The target is tubulin-specific chaperone A from the salmon louse, Lepeophtheirus salmonis. Its site is a helical surface where lysines and arginines are interspersed with acidic and hydrophobic side chains. The binder is an antibody Fv, numbered sequentially along each chain. All structures and binding outcomes here come from computation, not from experiment.

Target sequence: MDQKIKKLKIQTGVVKRLGKEKLSYRKEADMQKAKVEKMKADGRDECEVKKMNECMQESLMMIPDCHRRLENAIPELKAILNEFNSEEYNGNGDVLAAKKALEDSEEHLKAQ

Starting heavy and light chains: VH: QVQLVQSGAEVKKPGASVKVSCKASGYPFTFHDLHWVRQAPGQGLEWMGETDLKYGDTTYNEKFKGKATMTRDTSTSTAYMELSSLRSEDTAVYYCTILHGPPRDKNYWGQGTLVTVSS VL: DIVMTQTPLSLSVTPGQPASISCRSSQSLSFGNDKDSLEWYLQKPGQSPKLLIYKVSNRASGVPDRFSGSGSGTDFTLKISRVEAEDVGVYYCFQYLLEPLTFGQGTKLEIK

In the starting complex, heavy D33 and D52 form salt bridges with target K20. Heavy F31 rests against target K27, and heavy P102 and P103 against target S24 and Y25. Light F31, L97 and L98 cover the stretch around target K9, I10 and V14, while light Y96 meets target R17. Light D34 pairs with target R69, and light K55 with target E21. Each mutant is compared with the parent sequence, meaning the best design up to that point.

Light Y96S, in CDR-L3, leaves computed binding about the same. The tyrosine lies against target R17 and hydrogen-bonds to it through the backbone. Serine gives up the packing but keeps the backbone bond, which suggests that the ring contributes little. The parent sequence keeps Y96.

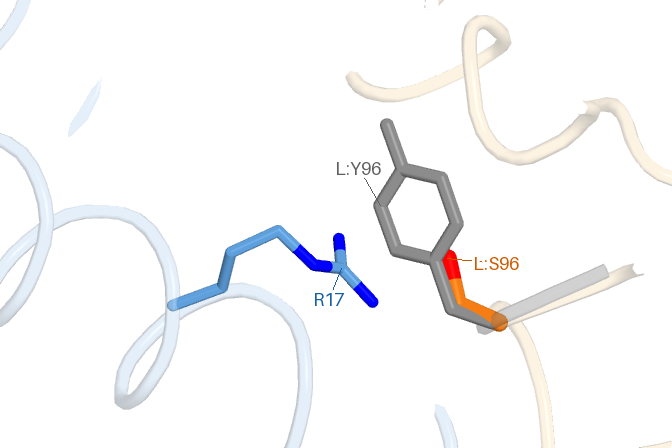
Light Y96S beside target R17, with the old side chain in gray, the new one in orange and target residues in blue. The close-ups each come from a single predicted structure, whose polar contacts are dashed; the description keeps to bonds found in a majority of the models.

Heavy F31V, in CDR-H1, is predicted to improve binding. Phenylalanine contacts target K27, whereas valine fits against both L23 and K27, and heavy Y27 now reaches target K27 too. A compact aliphatic group may sit better than a ring between the leucine and the hydrocarbon stem of the lysine. This mutant becomes the parent sequence.

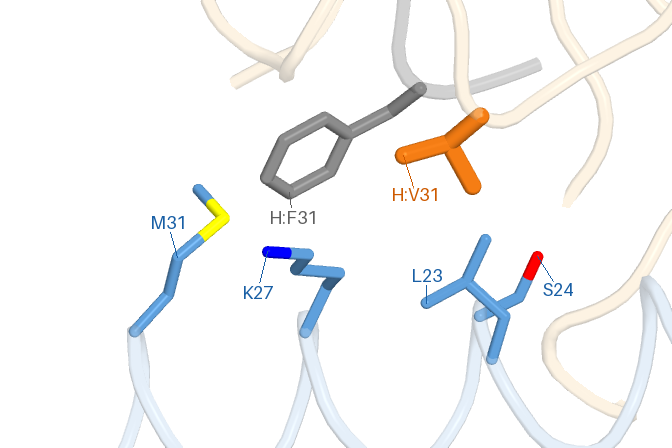
Heavy F31V with target L23, S24, K27 and M31.

Heavy P28H, in the same loop, is predicted to bind worse. Proline only grazes target K27, while histidine makes fuller contact with it, and heavy Y55 gains packing and a hydrogen bond with target D104. However, light D34 loses its salt bridge to target R69. That loss or a poor fit of the larger ring could be responsible, but the contacts do not settle it. P28 stays.

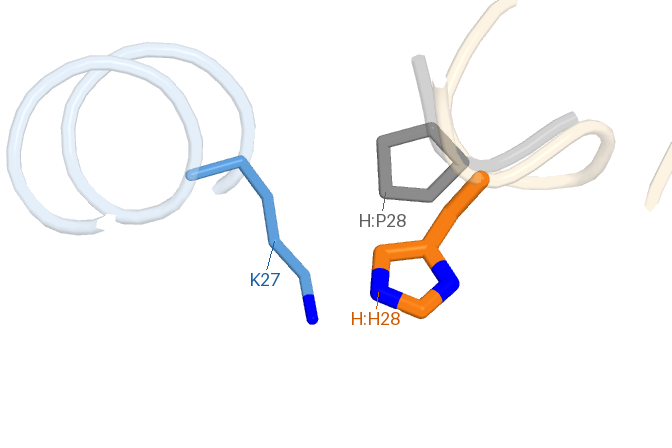
Heavy P28H next to target K27.

With light S37A, in CDR-L1, computed binding goes down sharply. The serine has only marginal contact with target R17, yet the alanine mutant cannot be placed on the target with any certainty. So slight a contact does not explain the result, although the hydroxyl might support the shape of the loop. The edit is dropped.

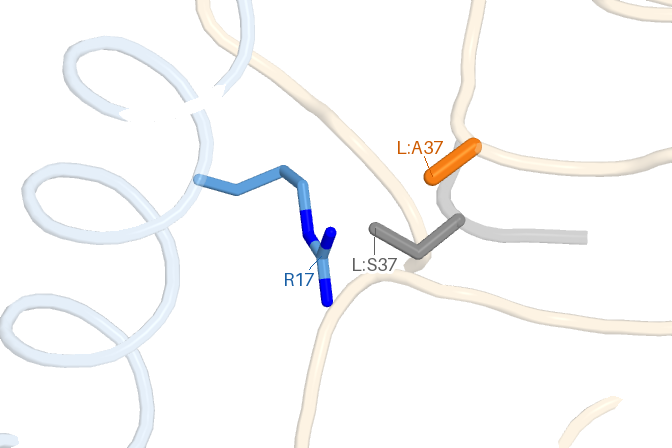
Light S37A near target R17.

Heavy P102H, in CDR-H3, is expected to enhance affinity. In the parent sequence the proline just brushes target S24. Histidine reaches target E28, lying against it and forming a hydrogen bond, a plausible gain from offering a donor to a carboxylate. Elsewhere, heavy K54 gains a salt bridge to target E107 and light D34 loses its bridge to target R69, so losing that pair is not always decisive. H102 joins V31 in the parent sequence.

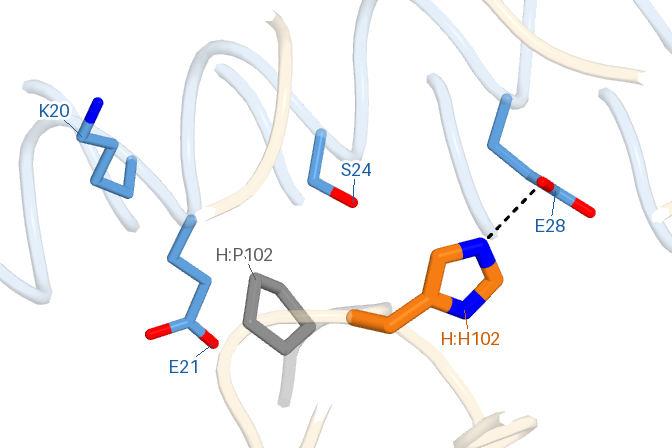
Heavy P102H among target K20, E21, S24 and E28.

The neighbouring edit, heavy P103A, is predicted to impair binding. The proline ring nestles against target S24 and Y25, while alanine makes no lasting contact with the target. The bridge from heavy K54 to target E107 also disappears. Proline probably supplies both a nonpolar surface for the tyrosine and a restraint on the loop, and it is retained.

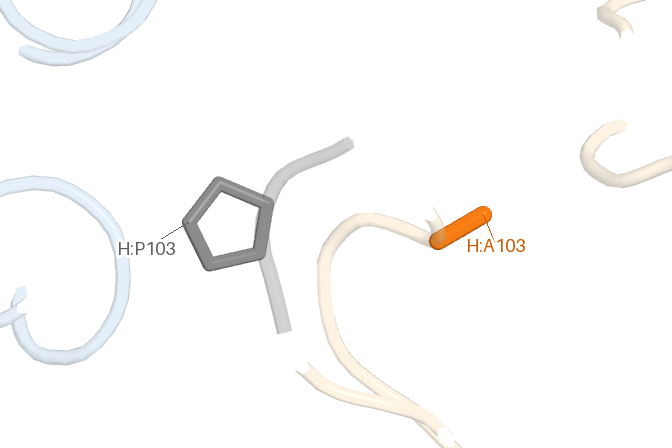
Heavy P103A, with the old binder laid onto the new pose and no target residue near enough to draw.

Heavy V31H is expected to reduce affinity. Histidine touches target L23 and K27 just as valine does, and the mutant even adds a hydrogen bond from heavy Y55 to target D104 and a salt bridge from heavy K106 to target E28. These contacts do not account for the decline. Since valine also outperforms phenylalanine, the position seems to prefer a small aliphatic side chain to a ring. V31 remains.

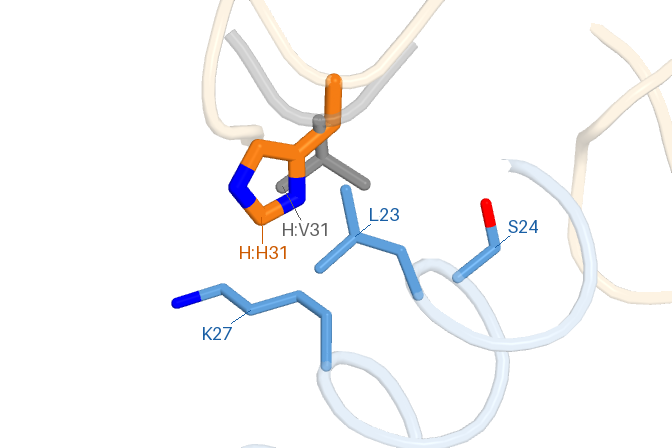
Heavy V31H with target L23, S24 and K27.

Light E99W, in CDR-L3, is predicted to bind much worse. The glutamate makes only glancing contact with target K9, and with tryptophan no reliable binding arrangement emerges. Removing a negative charge near a lysine, or crowding the loop with a large ring, could be the cause, but there are no new contacts to judge by. The parent sequence is unchanged.

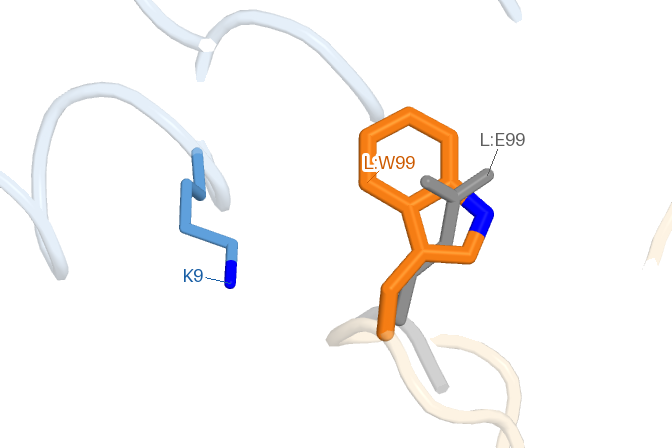
Light E99W near target K9.

For heavy P103G, computed binding goes down steeply. The proline's fit against target S24 and Y25 dwindles to a faint touch on Y25. Light D34 regains its salt bridge to target R69, but the bridges from heavy K54 to target E107 and from light K55 to target E21 are lost. Glycine has less surface and more backbone freedom than alanine, so its larger penalty fits the idea that proline both fills space and stiffens the loop. P103 is kept.

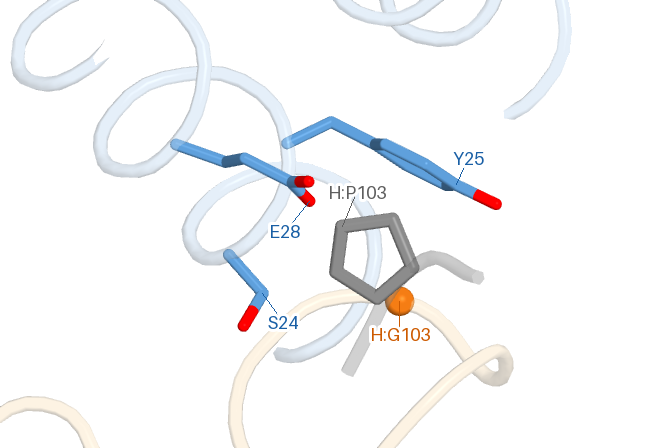
Heavy P103G with target S24, Y25 and E28.

Heavy Y27E, in CDR-H1, is predicted to impair binding. The tyrosine lies along target K27. Glutamate forms no salt bridge with that lysine and contacts target M31 instead, while heavy K54 loses its pairing with target E107. A charged group is likely a poor partner for methionine, and a nearby lysine evidently does not guarantee an ion pair. The edit is not carried forward.

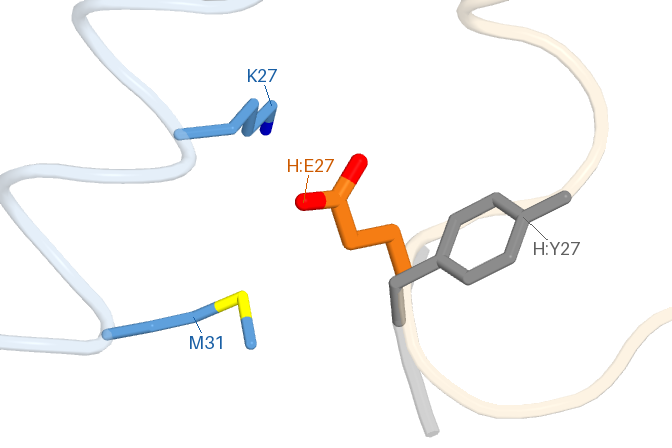
Heavy Y27E with target K27 and M31.

Light D34Y, in CDR-L1, is predicted to bind much better. By this stage the aspartate is only loosely in contact with target V14 and R69. Tyrosine covers V14 and hydrogen-bonds to target R17, and light F31 gains contact with target I80. A ring with a polar tip appears well suited to a spot where valine and arginine lie side by side. The gain comes even though light D36 approaches the similarly charged target E21, heavy Y27 leaves target K27, and heavy K54 loses target E107. The parent sequence takes up Y34.

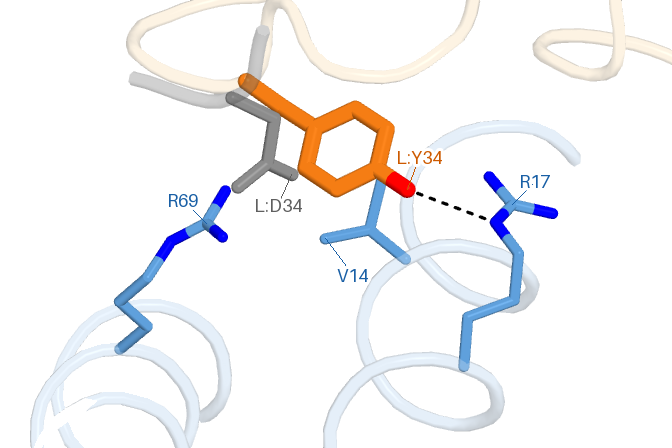
Light D34Y with target V14, R17 and R69.

Light Y34R is expected to reduce affinity greatly. Arginine still contacts target V14 and forms a salt bridge with target E21, but it gives up the hydrogen bond to R17 and brings positive charge near R69. Light L98 picks up target K9, while heavy H100 loses target R17 and light F31 loses target I80. Repulsion and lost packing probably outweigh the new bridge. Neither charged residue tried here matches tyrosine, which stays.

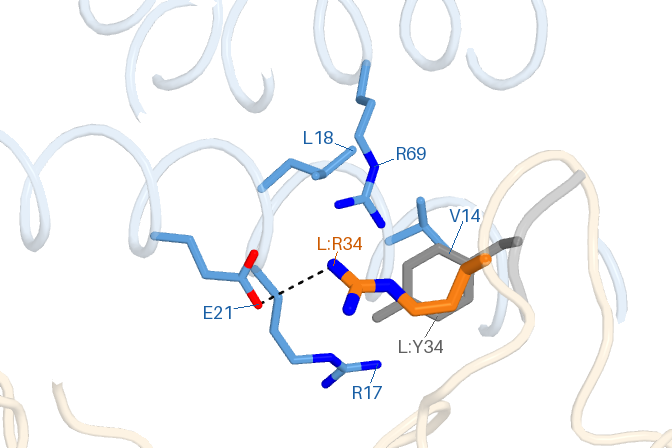
Light Y34R among target V14, R17, L18, E21 and R69.

Heavy P28T makes no appreciable difference to computed binding. The proline now sits against target M31, whereas threonine has no persistent target contact. Heavy K106 gains a salt bridge to target E28, which may offset the loss. The position seems to accept a small substitute more readily than histidine, though the two are tested in different parent sequences. P28 is retained.

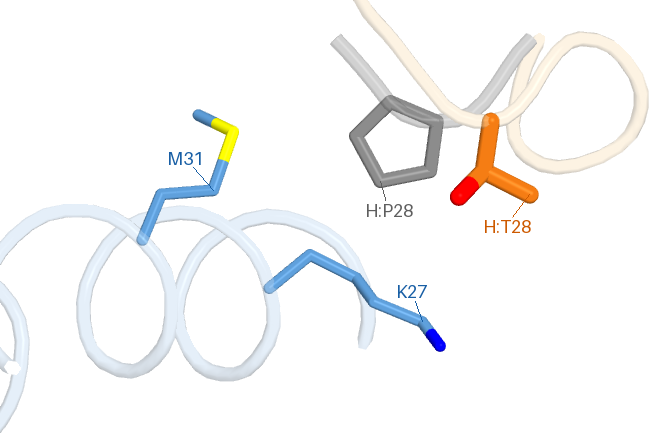
Heavy P28T near target K27 and M31.

With heavy G101V, in CDR-H3, predicted affinity is essentially unchanged. Glycine skims target E21 and S24, and valine establishes no consistent contact of its own, although heavy Y55 gains packing against target D104. The loop apparently accommodates the branched side chain without benefiting from it. The parent sequence keeps G101.

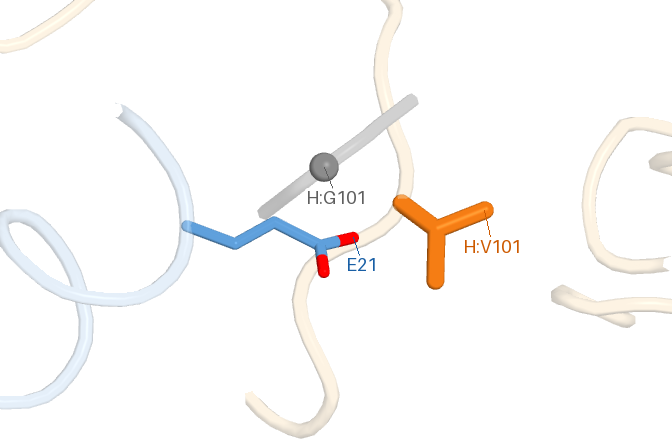
Heavy G101V beside target E21.

The best design overall carries heavy F31V/P102H and light D34Y. It is predicted to bind much better than the starting Fv, and its interface is modelled with confidence.

Final heavy and light chains: VH: QVQLVQSGAEVKKPGASVKVSCKASGYPFTVHDLHWVRQAPGQGLEWMGETDLKYGDTTYNEKFKGKATMTRDTSTSTAYMELSSLRSEDTAVYYCTILHGHPRDKNYWGQGTLVTVSS VL: DIVMTQTPLSLSVTPGQPASISCRSSQSLSFGNYKDSLEWYLQKPGQSPKLLIYKVSNRASGVPDRFSGSGSGTDFTLKISRVEAEDVGVYYCFQYLLEPLTFGQGTKLEIK

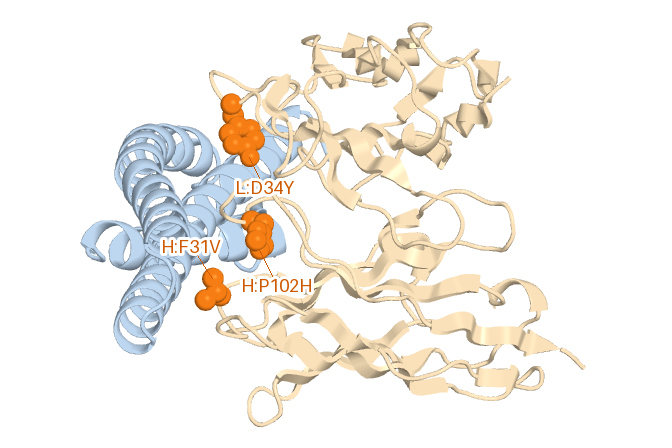
The whole final complex, with the target in pale blue, the binder in pale orange and the side chains that differ from the start as orange spheres.

The predictions favor a binder that covers the nonpolar parts of these helices while supplying polar partners for their charges. On the light chain, that means tyrosine at 34 for target V14 and R17, with F31, L97 and L98 around target I10 and F31 extending to target I80. On the heavy chain, it means a small aliphatic residue at 31 for target L23 and K27, and proline at 103 for target S24 and Y25. Histidine is favored over proline at heavy 102, although its hydrogen bond to target E28 is not among the final contacts.

The final model also pairs heavy D33 and D52 with target K20, heavy Y55 with target D104, light K55 with target E21, and light D36 with target R69. None of these binder positions is edited, so their individual worth is unknown. Light 96, heavy 101 and heavy 28 tolerate serine, valine and threonine, respectively, without a predicted gain.

The predictions argue against a charge at light 34, rings at heavy 31, histidine at heavy 28, glutamate at heavy 27, and alanine or glycine at heavy 103. They also favor keeping light S37 and E99, where the edits tried carry large computed penalties even though both residues make little contact with the target.